The binder covers a loop-rich surface of a HIT domain-containing protein from Deinococcus, where the N-terminus, a histidine, a short helical stretch, an aspartate and a phenylalanine lie close together. It is an 87-residue minibinder that meets this surface with helix 2, helix 3 and the loop between them.

Target: MSGCIFCQIVAGDAPASMVAGNELAVAFLDIGAFTRGHTLVVPRRHAVTFTDLTPEEAAAMTALAQEVARAIQSSEVRGEGFNLWMANGAAAGQDVFHAHLHVFPRHAEDGVSVAVDALSPTRAELDEVAAGLRRALEPA

Starting binder: GEKVRQRMIFRGETLELNGTFLELLAIYEEAIDEIAREFGVEDSPLAANFRRILRNLRSTYEEGRMDAEEAARWLHAVYNRFVREVR

Co-folded model of the target and the binder:
């Protein structure tokens, strides 16, 4: 048996409140929910982060997340909005090292917040970073 | 096993570490426990959550999903996150 709880859930070897699935991904409720209806969408394969997914897996997860978001907004857990959230890597707050995309409804005063000290880059600094990213996107 | 070199900041001091991933993991686990005691959070949900994250990281490494250098870098990131959250 895998030491990964999400692998166990995908295999049917651990309990979960299943919501939906497609060929490459499954959706189930998060037991540590930020808000009622908080759902996780995970690949069936044990990929660790978003960049470890194949393009087909990323597309399948996104499509399933969209279906889940629509279901949330048509149900009793409908929010005034919703978030998609994904932590990739321990520094980003990833706690289970199997890729998972959070989908959760938002409400005024729901207690969910993000604290950041936003940077104030100049146009020149932005253009330099953008050029570097364009180079990294070029084929070898 | 494969040896990894890493630097860890503990109580304001830089420690030079060299060992297998599992040896480094033991050092970081002890450091987290000591900091948790220092801040009075050793029996808290916060400390329990970080111990669980370390178990997840160990399992991911042992199942071959990360190499030792990557696992050590993520171990360091988990530790730094704990230190920030406890303060």
């Amino acid at each position: 048996m895998s030491g990964c709880i999400f692998c166990q859930i995908v295999a049917g070897d651990a309990p979960a409140s299943m919501v939906a699935g497609n060929e490459l991904a499954v959706a189930f409720l998060d037991i540590g929910a930020f808000t009622r209806g908080h759902t996780l969408v995970v690949p069936r394969r044990h990929a660790v982060t978003f960049t470890d997914l194949t393009p087909e897996e990323a597309a399948a997860m996104t499509a399933l997340a969209q279906e889940v978001a629509r279901a949330i907004q048509s149900s009793e857990v409908r929010g005034e909005g919703f978030n998609l959230w994904m932590a990739n890597g321990a520094a980003a707050g990833q706690d289970v090292f199997h890729a998972h995309l959070h989908v959760f409804p938002r409400h005024a005063e729901d207690g969910v917040s993000v604290a950041v000290d936003a940077l104030s880059p100049t146009r020149a600094e932005l253009d330099e970073v953008a050029a570097g990213l364009r180079r990294a996107l070029e084929p070898a | 096993g494969e040896k990894v070199r890493q630097r860890m900041i503990f109580r304001g001091e830089t420690l030079e570490l060299n060992g297998t991933f599992l040896e480094l993991l033991a050092i970081y686990e002890e450091a987290i426990d000591e900091i948790a005691r220092e801040f009075g959070v050793e029996d808290s949900p916060l400390a329990a959550n970080f111990r669980r994250i370390l178990r997840n990281l160990r399992s991911t490494y042992e199942e071959g999903r990360m190499d030792a250098e990557e696992a050590a870098r993520w171990l360091h990131a988990v530790y730094n996150r704990f230190v920030r959250e406890v303060r």

All structures and effects on binding here are computed from a model's assessment of the interface, not measured. Each step modifies the current lead, the best design so far. Target residues are labelled as such; all others are the binder's.

## Step 1: M66->G and R81->K

Loop residue M66 grazes target V48, while R81 on helix 3 rests against target G93 and forms a salt bridge with target D95. Together, these replacements are predicted to weaken binding greatly. The variant cannot be placed reliably, so blaming the lost arginine is only an inference.

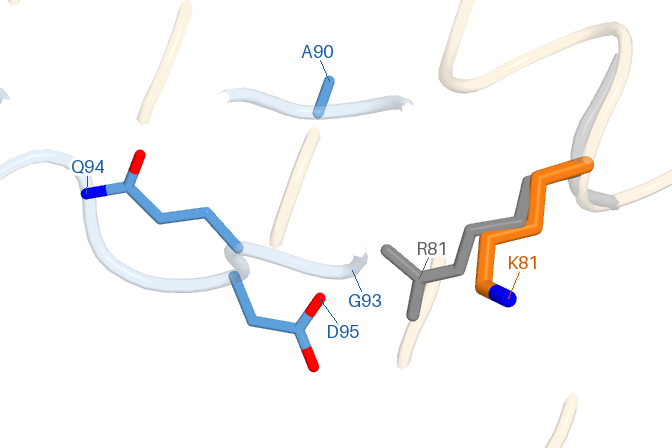
R81->K is laid onto the earlier pose near target G93 and D95, with the old side chain gray, the new one orange and target residues blue. Dashes in these pictures mark polar contacts in a single prediction; the text counts only contacts that most of the models share.

## Step 2: I53->F

I53 on helix 2 lies against target D95 and F97. With I53->F, the modelled complex seems far more loosely bound. No dependable pose emerges; the ring may be too bulky for this space.

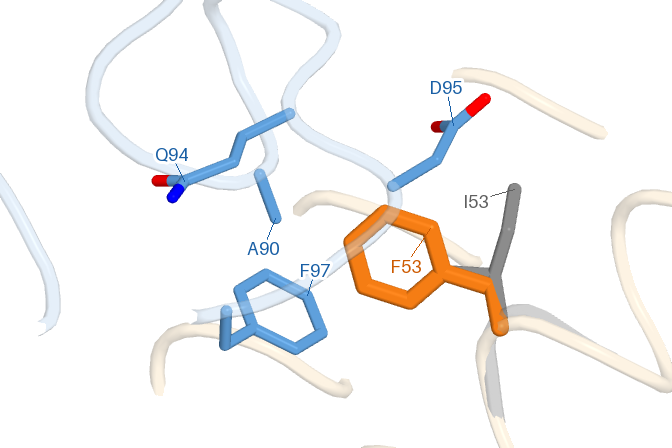
I53->F is overlaid on the earlier pose beside target D95 and F97.

## Step 3: E63->L and R65->F

E63 on helix 2 hydrogen-bonds to target S2 and the backbone of target G3; loop residue R65 leans on target H46. The prediction is a probable gain in affinity, and this variant becomes the current lead. Both new side chains reach target M1, with L63 also on target G3 and F65 on target H46. An aromatic ring may suit the histidine, though neither replacement is tested alone.

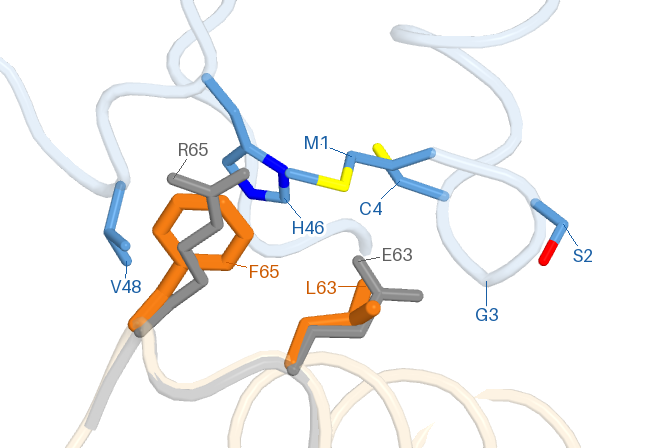
E63->L and R65->F are shown with target M1, S2, G3 and H46.

## Step 4: N49->K and W74->Q

N49 on helix 2 brushes target D95, and W74 on helix 3 spreads across target V48, T49, G89, A90 and F97. The variant is predicted to bind more tightly than the current lead, and both replacements carry forward. K49 remains peripheral. Q74 touches target F97 and hydrogen-bonds to the backbone of target A90, while M66 takes over from N56 against target F97. The new bond or the repacking may help, as may the charge of K49.

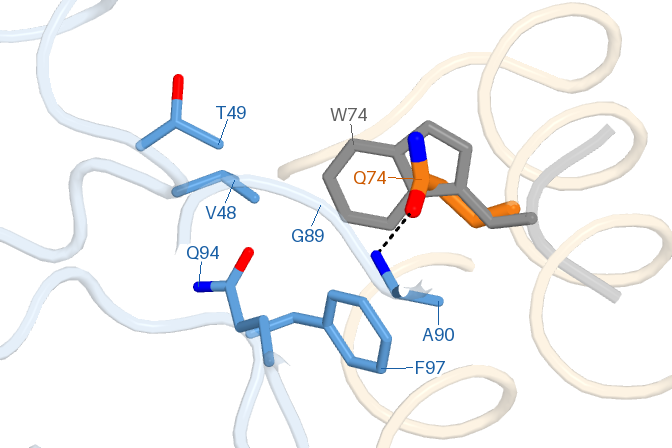
W74->Q is shown among target V48, A90 and F97.

## Step 5: Q74->M and A77->Q

Q74 bonds to target A90, and A77, a turn along helix 3, sits against target A90 and A91. This pair impairs predicted binding and is dropped. M74 keeps packing but loses the hydrogen bond, while Q77 bonds to both target alanine backbones. Those bonds may not repay the cost of fitting a larger polar group there.

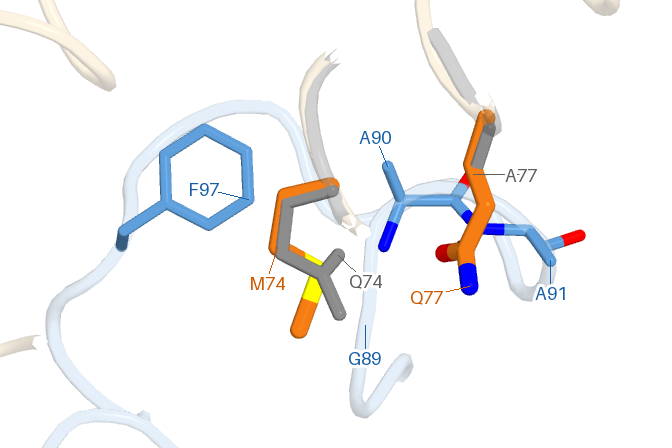
Q74->M and A77->Q appear beside target A90, A91 and F97.

## Step 6: A68->E

A68 on helix 3 has no lasting contact with the target. The replacement leaves predicted binding about as it is, so the current lead stays. E68 makes no steady contact either, which probably explains the indifference.

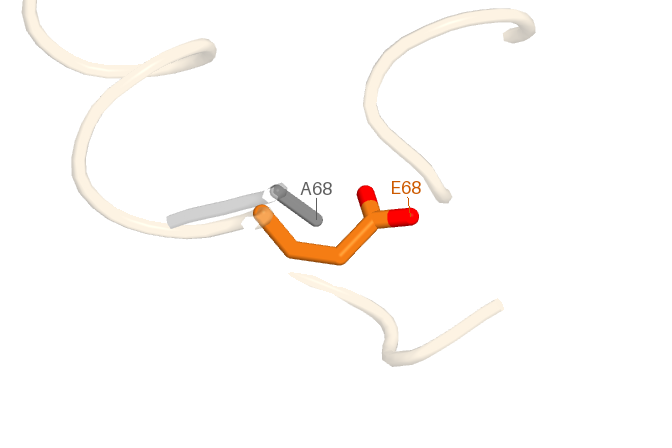
A68->E is shown with no target residue close enough to draw.

## Step 7: Q74->Y

Q74 spans the backbone of target A90 and the ring of target F97. With Q74->Y, the modelled complex seems about as tightly bound, and Q74 is retained. Y74 lies against target G89, A90 and F97, and N56 regains target F97. Extra packing apparently can substitute for the hydrogen bond.

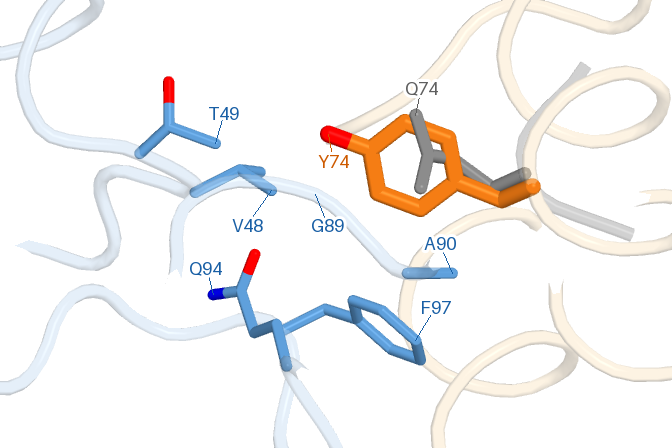
Q74->Y is shown with target G89, A90 and F97.

## Step 8: L63->E

L63 touches target G3 in the current lead. Restoring glutamate reads as a probable gain in predicted affinity, and it carries forward. E63 again hydrogen-bonds to target S2 and the backbone of target G3, which leucine cannot do. This suggests that F65 supplies the gain in step 3.

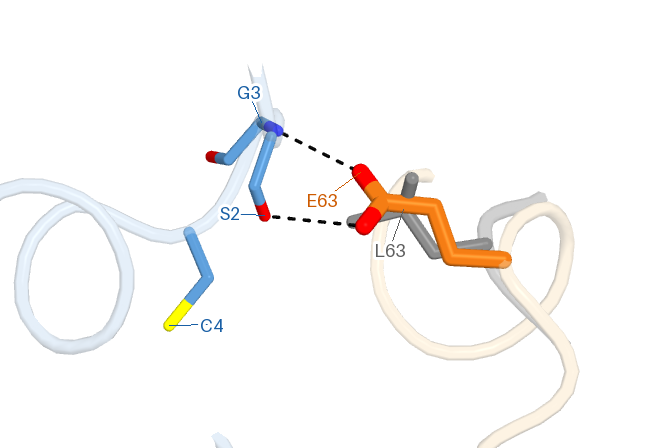
L63->E appears beside target S2, G3 and C4.

## Step 9: K49->F and Q74->E

K49 skims target D95, while Q74 contacts target A90 and F97. The variant is predicted to bind less tightly than the current lead. F49 settles against target D95; E74 keeps both contacts and adds target G89. The contacts do not explain the loss, though partly burying a carboxylate could be costly.

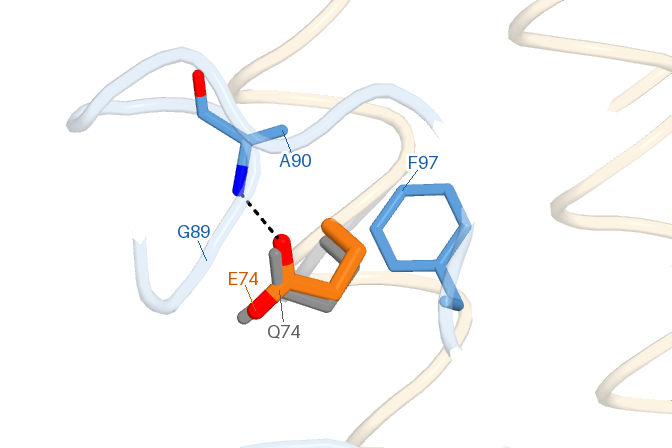
Q74->E is drawn with target G89, A90 and F97.

## Step 10: N56->F and R81->Q

N56 on helix 2 hydrogen-bonds to the backbone of target D95. R81, besides its salt bridge, now bonds to the backbones of target A90 and Q94. The pair impairs computed binding and is set aside. F56 meets target I5 and V96, and Q81 bonds only to the backbone of target A91. Losing both polar links to target D95 is a likely cause.

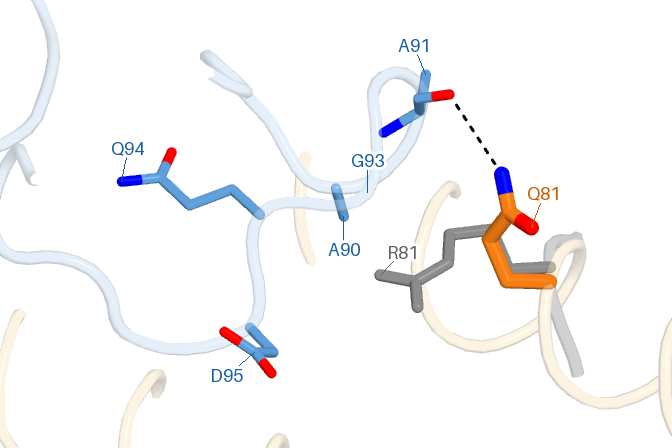
R81->Q is shown near target A91, Q94 and D95.

## Step 11: T60->I and R81->L

T60 on helix 2 touches target F97, and R81 holds target A90, G93, Q94 and D95. These replacements greatly weaken predicted binding. I60 adds target H46 and V48, but L81 scarcely reaches target A90 and A91, and packing is lost at S59, E63 and A77. Added hydrophobic contact probably cannot replace the arginine's polar network.

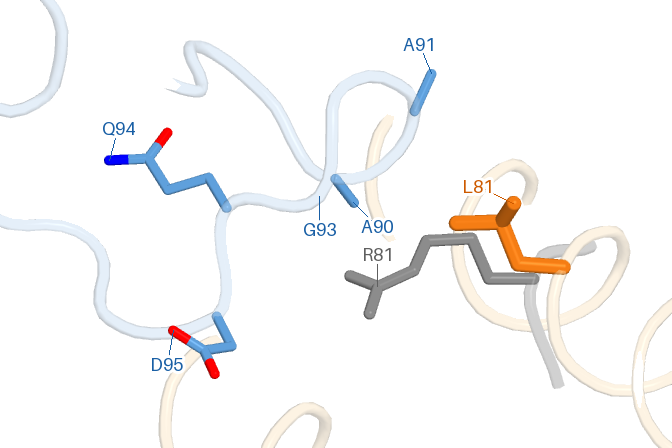
R81->L appears with target A90, A91 and D95.

## Step 12: I53->N

I53 nestles against target D95 and F97. With I53->N, the modelled complex seems far more loosely bound. N53 loses target F97, and R81 loses its salt bridge and its bond to target A90. Taken with step 2, this suggests that both size and hydrophobicity matter here, partly to support R81.

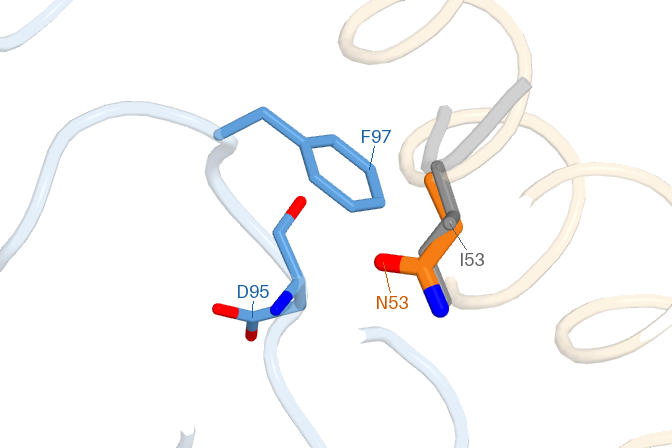
I53->N is drawn beside target D95 and F97.

## Step 13: M66->T and R81->Y

M66 rests on target F97, and R81 pairs with target D95. The computed verdict is probably a large loss in affinity. T66 has no stable contact, Y81 only grazes target A90, and A77 leaves target A91. Either the shorter loop side chain or the missing charge could be responsible.

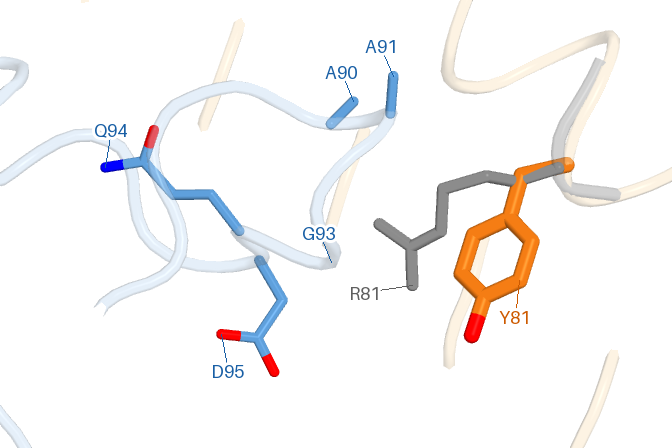
R81->Y is shown near target A90, G93 and D95.

## Step 14: F65->Q and Q74->I

F65 covers target H46, and Q74 engages target A90 and F97. This variant is predicted to bind far less tightly than the current lead. Q65 still meets target H46, but I74 keeps only target F97, while M66 and A77 lose their packing. Branching near the backbone may let isoleucine unseat helix 3, although Q65 could contribute.

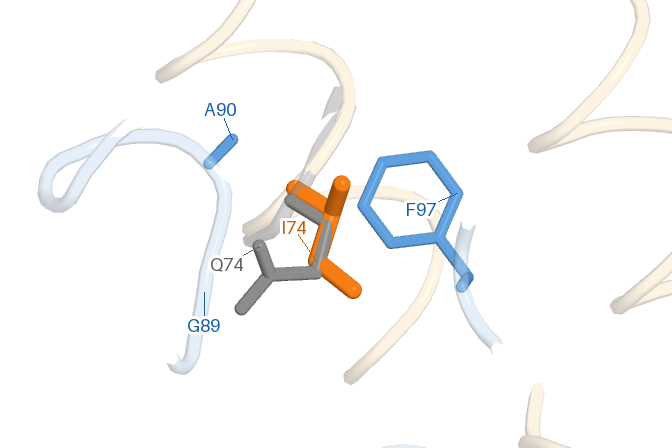
Q74->I appears beside target G89, A90 and F97.

## Step 15: L57->F and S59->L

On helix 2, L57 touches target F97 and S59 touches target G3. The pair severely impairs predicted binding. Both larger residues keep their partners, but M66 and Q74 lose target F97, suggesting that added bulk disturbs the fit around that ring.

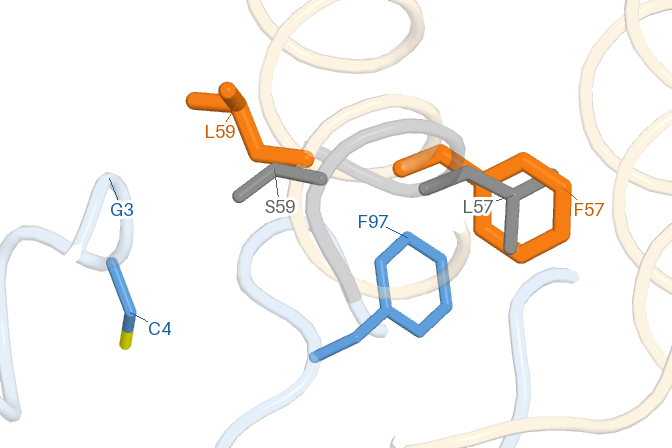
L57->F and S59->L are shown with target G3, C4 and F97.

## Step 16: F65->R and R81->F

F65 lies on target H46, while R81 links target D95 and nearby backbone. These replacements are predicted to weaken binding greatly, so the current lead stands. R65 keeps target H46, but F81 merely brushes target A90 and G93. Loss of the polar network is again a plausible cause, perhaps compounded by removing F65.

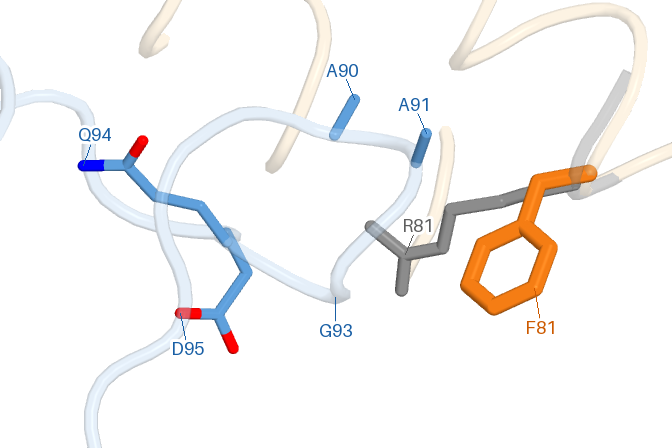
R81->F is drawn near target A90, G93 and D95.

## What the target wants

The best design overall comes from step 8. It carries N49->K, R65->F and W74->Q, has a confidently modelled interface, and is predicted to bind far better than the start.

Final binder: GEKVRQRMIFRGETLELNGTFLELLAIYEEAIDEIAREFGVEDSPLAAKFRRILRNLRSTYEEGFMDAEEAARQLHAVYNRFVREVR

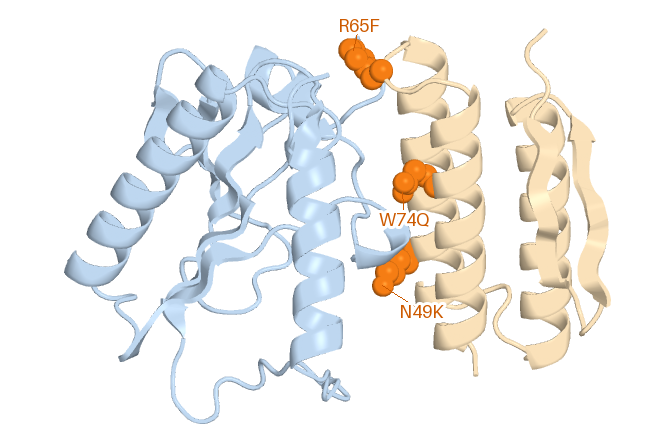
The whole final complex shows the target in pale blue and the binder in pale orange, with side chains that differ from the start as orange spheres.

The predictions favor a close fit around target F97, built from I53, L57, T60, M66 and Q74. The evidence is clearest at position 53, where a medium-sized aliphatic side chain far outperforms both phenylalanine and asparagine. Position 74 accepts glutamine or tyrosine, and an aromatic residue at 65 appears to suit target H46.

Around this core, they favor polar anchors: E63 for target S2 and G3, N56 for the backbone of target D95, and R81 for that aspartate's charge and the neighboring backbone. Every variant lacking R81 fares worse, although each carries a second replacement. The predictions argue against removing that arginine and, less certainly because the changes are paired, against shortening M66, enlarging L57, S59 or A77, or placing methionine, glutamate or isoleucine at 74.